User: The target is the BLUF domain-containing protein from Blastomonas marina.

Target sequence: MTERFDLTDQPGAPLLRLFYTSSAIARLGARELALACEKRNREAGITGVLLRVDATYLQVIEGAPKAVAETFERICCDLRHRNLALLEIEPADERIFGDWSMAHVGDSESLTIALRDDLEDIRLLAGVNAHNTVLRMRQLLDAVRARDLEVRNCAA

Starting binder: MEEWEIKFNEEFVEKVQDFVYKRSDEYREIFEKYSGNSSKAFRKFHKLFYKHYESFAKEYGVSEEDPKVFNLFIRIMYRVFLEIYLEVKRR

In silico complex, binder last:
Amino acid sequence: MTERFDLTDQPGAPLLRLFYTSSAIARLGARELALACEKRNREAGITGVLLRVDATYLQVIEGAPKAVAETFERICCDLRHRNLALLEIEPADERIFGDWSMAHVGDSESLTIALRDDLEDIRLLAGVNAHNTVLRMRQLLDAVRARDLEVRNCAA
Amino acid sequence: MEEWEIKFNEEFVEKVQDFVYKRSDEYREIFEKYSGNSSKAFRKFHKLFYKHYESFAKEYGVSEEDPKVFNLFIRIMYRVFLEIYLEVKRR
């Protein structure tokens, strides 16, 4: 009897990370789209980030491989964006965005000039080096969070 | 339930799946050949996607610009692609 491989799950609880881009077809903010995804991501054990730069969405999702694949299938069918392009698939041992079911940056009307420049740099980097883009997205998210705390404390 | 979700009948979905599956060896070759260079692999994959989608649209008499058909095709193609990627990486 030939041994059968289990292609769905393996010991060691590996993670899968997808990085992809798409184009918005409506003026939907990053926050609104991220909030729409947050509940499903939490229930599926998915973590990630959504950045919006002009009409471009940059997204990362990560989690158990089956959950990630099923979630990405639903994202591909979402008519709130088009021109979906997968830029990176990465097996992983740990999460980069584990603190968030879907973090978000880039609600355009409240952006500072510095934040907008950083987002544009990330969008350009995505076309050149997808792996480094994901790391830069994490760095930007950390910087935005730190600045938000600074702004609030100064206003008090 | 979701207003933005697309639904198709099962017969059409199966035609897309069969079309993509029959051509999936080309996806496997890309990942096996370029496994150390993901940027190049994805550039090759995206060119192949548009070639296959154009062929599908011609064969089944559907508009290449129909976003519902495009989204179905890319969903199935990425699903097959991800399954192949995971198989290759385990070996």
């Amino acid at each position: 009897m030939t041994e059968r491989f289990d292609l769905t799950d393996q010991p060691g609880a590996p993670l899968l990370r997808l990085f992809y881009t798409s184009s918005a077809i409506a003026r939907l903010g990053a926050r609104e789209l991220a909030l729409a995804c947050e509940k499903r991501n939490r229930e599926a054990g998915i973590t990630g980030v959504l950045l919006r730069v002009d009409a471009t969405y940059l997204q990362v999702i990560e989690g158990a491989p089956k959950a990630v694949a099923e979630t990405f299938e639903r994202i591909c069918c979402d008519l709130r964006h088009r021109n979906l392009a997968l830029l990176e698939i990465e097996p992983a041992d740990e999460r980069i965005f584990g603190d968030w079911s879907m973090a978000h940056v880039g609600d355009s009307e409240s952006l500072t000039i510095a934040l907008r420049d950083d987002l544009e740099d990330i969008r350009l980097l995505a076309g050149v080096n997808a792996h480094n883009t994901v790391l830069r997205m994490r760095q930007l998210l950390d910087a935005v969070r730190a600045r938000d705390l600074e702004v609030r404390n100064c206003a008090a | 339930m979701e207003e933005w979700e697309i639904k198709f009948n099962e017969e059409f979905v199966e035609k897309v799946q069969d079309f993509v599956y029959k051509r999936s060896d080309e996806y496997r070759e890309i990942f096996e050949k370029y496994s150390g260079n993901s940027s190049k692999a994805f550039r090759k994959f995206h060119k192949l996607f548009y070639k296959h989608y154009e062929s599908f649209a011609k064969e089944y008499g559907v508009s290449e610009e129909d976003p519902k058909v495009f989204n179905l095709f890319i969903r199935i193609m990425y699903r097959v692609f991800l399954e192949i990627y995971l198989e290759v990486k385990r070996r």

All structures and binding outcomes here are predicted from modeled complexes rather than measured. With the starting binder as the template, what do Phe81 to Leu and Leu82 to Tyr do?

Reply: Predicted binding is much weaker, so the template stays. Both original residues sit in binder helix 3 against target Ile89, and Leu82 also meets target Leu18. The new design has no reliable placement; perhaps shrinking one side chain and enlarging its neighbor spoils a hydrophobic fit.

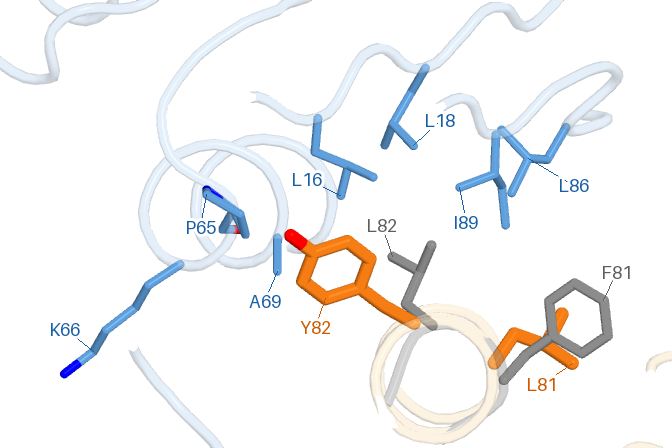
Phe81 to Leu and Leu82 to Tyr overlaid on the template's pose, with old side chains gray, new ones orange, and target residues, including Leu18 and Ile89, blue. In every panel, a dashed line is a polar contact in that particular model; the text goes by what most predictions agree on, which may be fewer bonds.

User: What about Tyr78 to Ser with Leu86 to Val?

Reply: This design is predicted to bind much more weakly. In helix 3, Tyr78 lies against target Phe72, Leu84 and Leu86 and hydrogen-bonds to the last one's backbone, whereas the binder's own Leu86 only grazes the target. Losing the ring is the likelier cause, though no dependable complex emerges.

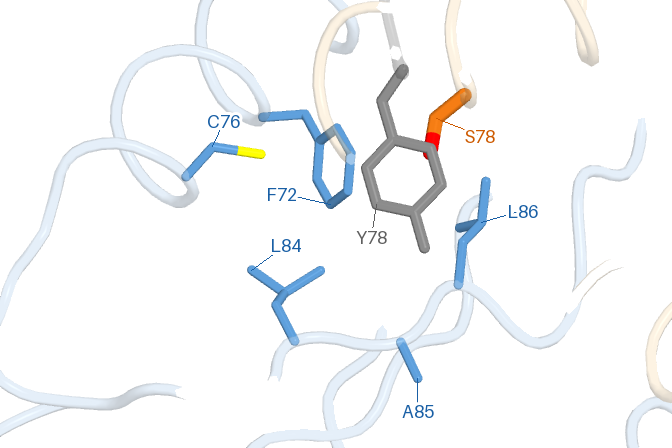
Tyr78 to Ser beside target Phe72, Leu84 and Leu86.

User: And Glu2 to Asp with Phe81 to Gly?

Reply: Predicted binding is far weaker, and the binder's position is uncertain. Glu2 has no lasting target contact. Glycine removes the ring that covers target Ile89 and may also destabilize helix 3.

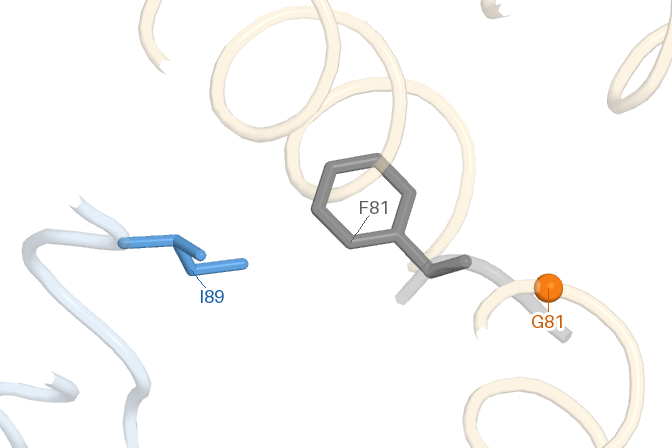
Phe81 to Gly beside target Ile89.

User: How do Phe42 to Tyr, Tyr78 to Phe and Arg90 to Asp fare?

Reply: They weaken predicted binding and leave no trustworthy pose. Phe42, in helix 2, rests along target residues Leu86 to Ile89, while Arg90 has no steady partner. An added hydroxyl at 42 may fit poorly, and phenylalanine at 78 lacks the one that bonds to the target backbone.

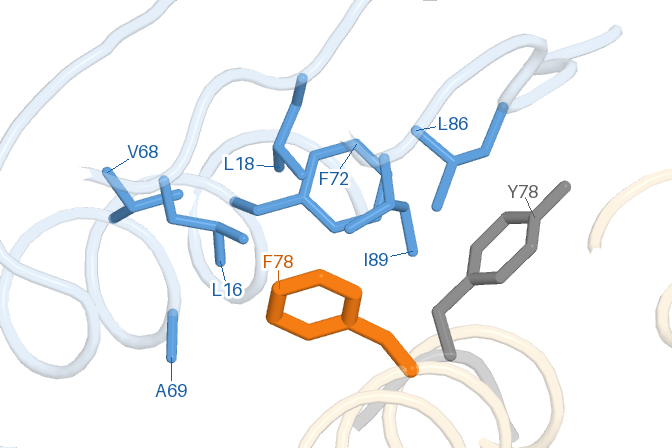
Tyr78 to Phe near target Phe72 and Leu86.

User: What follows from Glu2 to Asp, Glu5 to Pro and Arg79 to Asn?

Reply: Much weaker binding is predicted. The template has salt bridges from Glu5 to target Arg40 and from Arg79 to target Glu73. Removing both binder charges plausibly explains the loss, but the new complex is too uncertain to inspect.

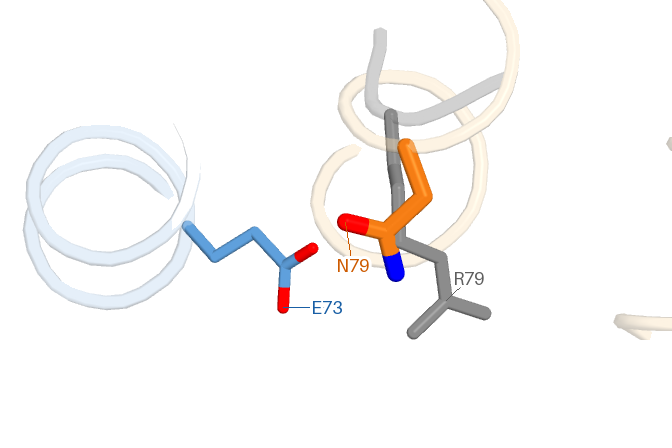
Arg79 to Asn overlaid on the template's pose, beside target Glu73.

User: What about Ser38 to Arg with Arg75 to Ala?

Reply: Predicted binding is much stronger, and this design becomes the template. At position 38 in helix 2, a hydrogen bond to target Glu88 becomes a salt bridge. Ala75 only brushes target Glu73, Cys76 and Cys77, where arginine presses against them. Binder Asn71 gains a bond to target His81's backbone, while Ile74 eases off target Leu84. Charge pairing, reduced crowding or both could be responsible.

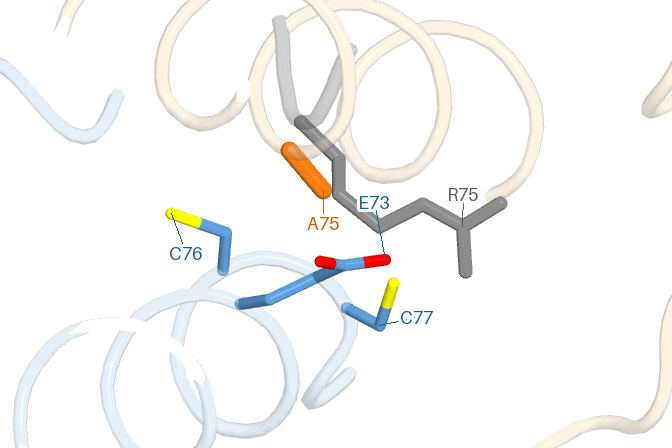
Arg75 to Ala facing target Glu73, Cys76 and Cys77.

User: And Trp4 to Asn with Tyr85 to Leu?

Reply: The pair makes predicted binding much weaker. Trp4, in the binder's opening loop, leans on target Arg80 and shares a backbone hydrogen bond with target Leu79; asparagine keeps neither. Leu85 still meets target Ile89, but the binder shifts and Asn71 loses its bond. The released loop is a likely contributor.

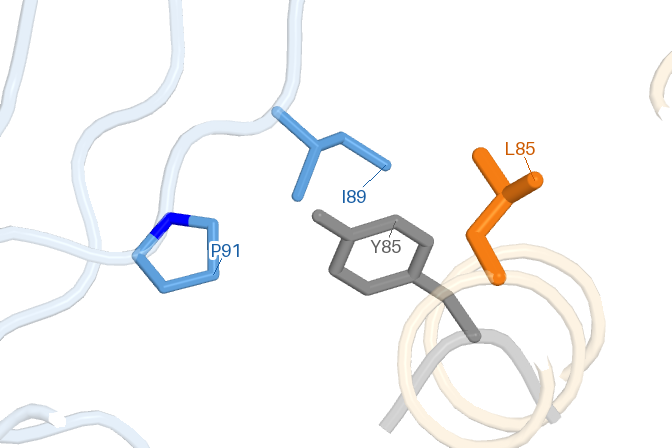
Tyr85 to Leu near target Ile89 and Pro91.

User: What do Glu2 to Lys, Leu72 to Ile and Ile74 to Leu do?

Reply: Binding is predicted to be weaker. Lys2 stays unengaged, Ile72 grazes target Cys77, and Leu74 settles against target Leu84. The binder moves, however, and Asn71 trades its bond to target His81 for contact with target Cys76, which may outweigh the added packing.

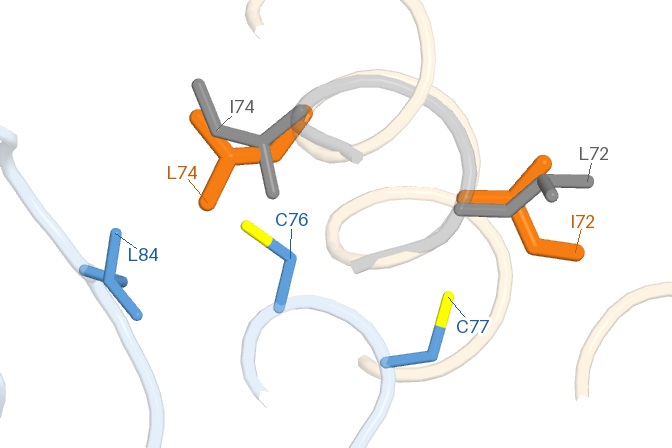
Leu72 to Ile and Ile74 to Leu near target Cys76, Cys77 and Leu84.

User: How about Trp4 to Asn with Tyr78 to Phe?

Reply: Modeled binding is far weaker, with no convincing placement. The design gives up both the tryptophan against target Arg80 and the hydroxyl bonded to target Leu86, and either loss could matter.

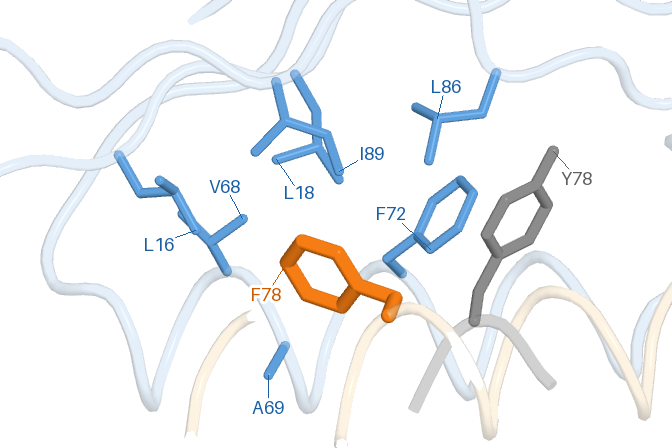
Tyr78 to Phe among target Leu18, Phe72 and Leu86.

User: And Arg38 to Lys with Ala75 to Leu?

Reply: The prediction is much weaker binding. Lys38 keeps the bridge to target Glu88 and adds a bond to target Ile89's backbone, Leu75 lies against target Glu73, Cys76 and Cys77, and further contacts appear elsewhere. These gains do not explain the result. Binder Asn71 does lose its bond to target His81, also absent with Arg75, suggesting that bulk at 75 interferes.

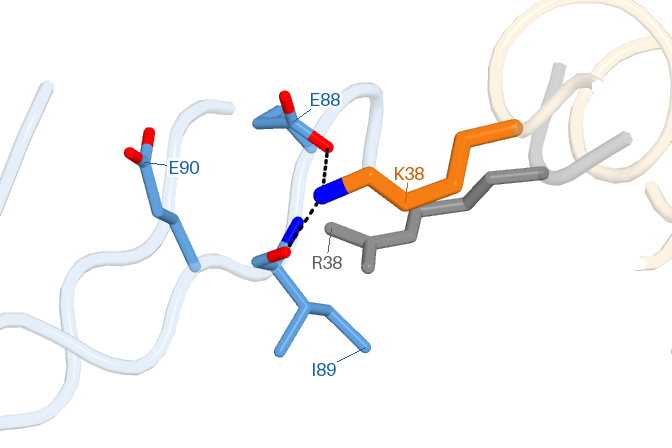
Arg38 to Lys beside target Glu88 and Ile89.

User: What comes of Ile6 to Leu with Glu87 to Gly?

Reply: Predicted binding is stronger, and both replacements join the template. Loop residue 6 moves from target Leu79 to Cys77, and binder Trp4 now nestles against that leucine. Gly87 skims target Gln10, where glutamate has no steady contact. A better-seated opening loop may help, though the two effects are not separated.

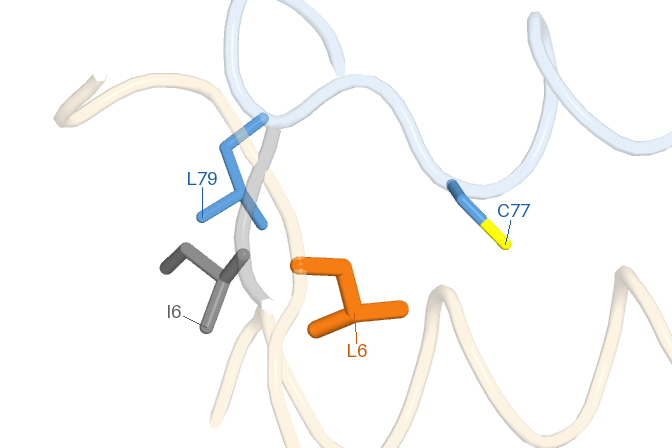
Ile6 to Leu near target Cys77 and Leu79.

User: What about Trp4 to Asn with Asn71 to Ala?

Reply: Weaker binding is expected. Position 4 lets go of target Leu28, Leu79 and Arg80. In helix 3, Asn71 bonds to the backbone of target Cys76, Asp78 and His81, which alanine's methyl group cannot do. The binder shifts, and Leu82's added contact with target Ile89 apparently fails to compensate.

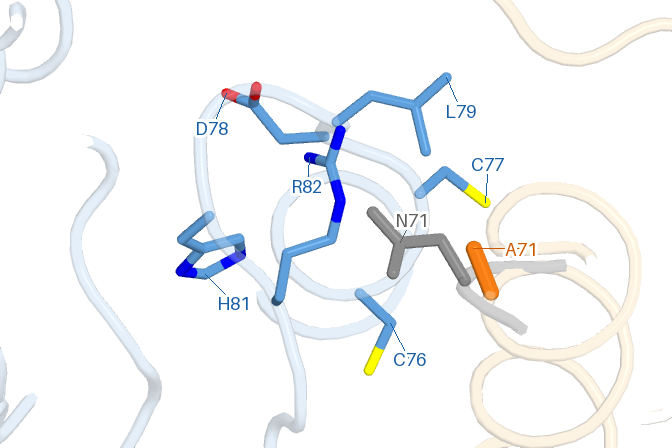
Asn71 to Ala beside target Cys76, Asp78 and His81.

User: And Trp4 to Asn, Arg38 to Ser and Tyr78 to Met?

Reply: Together they weaken predicted binding greatly, leaving the pose unresolved. The loop tryptophan and the bridge to target Glu88 are gone, and methionine offers neither tyrosine's ring nor its hydroxyl. All three may contribute.

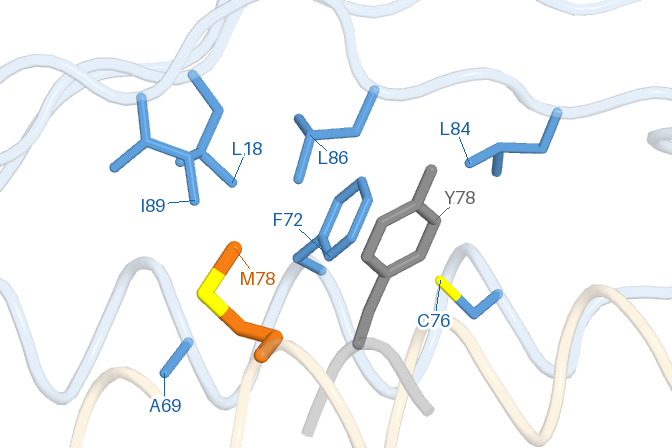
Tyr78 to Met near target Phe72, Leu84 and Leu86.

User: How do Arg28 to Lys, Ser39 to Asp and Val88 to Ile fare?

Reply: This design has stronger predicted binding and becomes the template. Lys28 in helix 1 reaches target Thr8, whereas arginine has no steady partner. Ser39 only grazes target Val128, but Asp39 sits against target Val128 and Asn129 and bonds to Ala130's backbone, a role suited to a carboxylate. Binder Arg43 gains a bond to target Gly127. Position 88 releases target Leu7 as Phe81 picks it up, and Trp4 and Asn71 shed some contact. The broader grip of helix 2 may explain the gain.

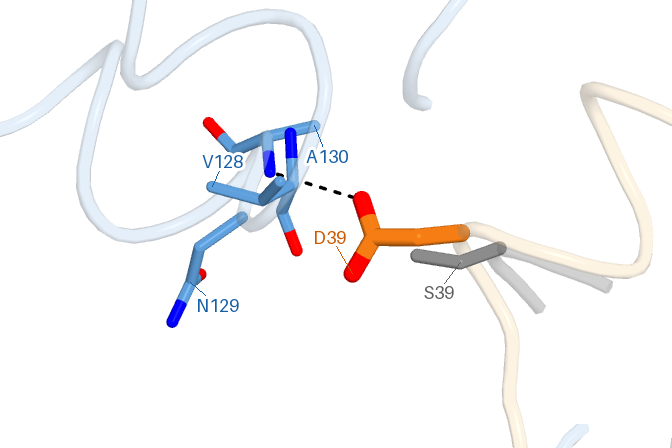
Ser39 to Asp beside target Val128, Asn129 and Ala130.

User: What do Glu3 to Ile, Leu86 to Tyr and Arg90 to Leu do?

Reply: Predicted binding is essentially unchanged, so the template stays. Positions 3 and 90 go from little or no contact to packing around target Glu73, while binder residue 86 leaves target Pro11, Leu16 and Pro65 for Leu7 and Ile89. The binder shifts, and its Trp4 and Lys28 lose contacts, so gains and losses seem to cancel.

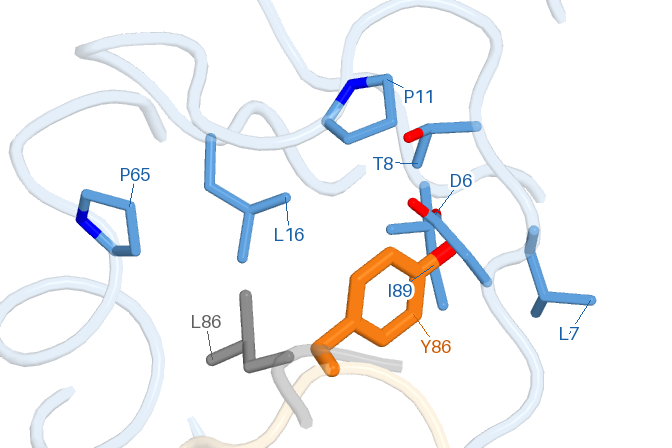
Leu86 to Tyr among target Leu7, Pro11, Leu16, Pro65 and Ile89.

User: Which design is best overall, and what does this target want?

Reply: The best carries Ile6 to Leu, Arg28 to Lys, Ser38 to Arg, Ser39 to Asp, Arg75 to Ala, Glu87 to Gly and Val88 to Ile. Its interface is confidently modeled, and its predicted binding is much stronger than the starting binder's.

Final binder: MEEWELKFNEEFVEKVQDFVYKRSDEYKEIFEKYSGNRDKAFRKFHKLFYKHYESFAKEYGVSEEDPKVFNLFIAIMYRVFLEIYLGIKRR

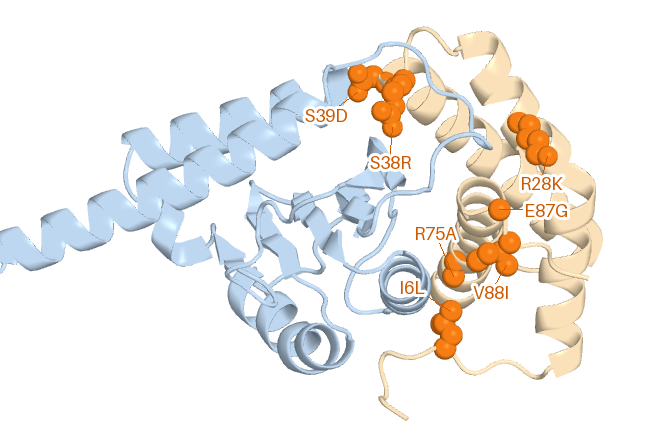
The final complex, with the target pale blue, the binder pale orange, and side chains that differ from the start as orange spheres.

The predictions favor a hydrophobic binder face of Phe42, Tyr78, Phe81, Leu82 and Tyr85 over the target's Leu84 to Ile89 stretch and nearby Leu18 and Phe72, with Tyr78's hydroxyl bonded to the backbone. Around it, they favor arginines at 38 and 79 opposite target Glu88 and Glu73, Asp39 and Asn71 for bonds to the target backbone, a small residue at 75, and Trp4 and Leu6 against the target's Cys77 to Arg80 stretch.

Because the replacements come in groups, each preference is an inference. The predictions argue against stripping the aromatic rings, removing the salt bridges, enlarging residue 75, or adding packing at the expense of Asn71's hydrogen bonds.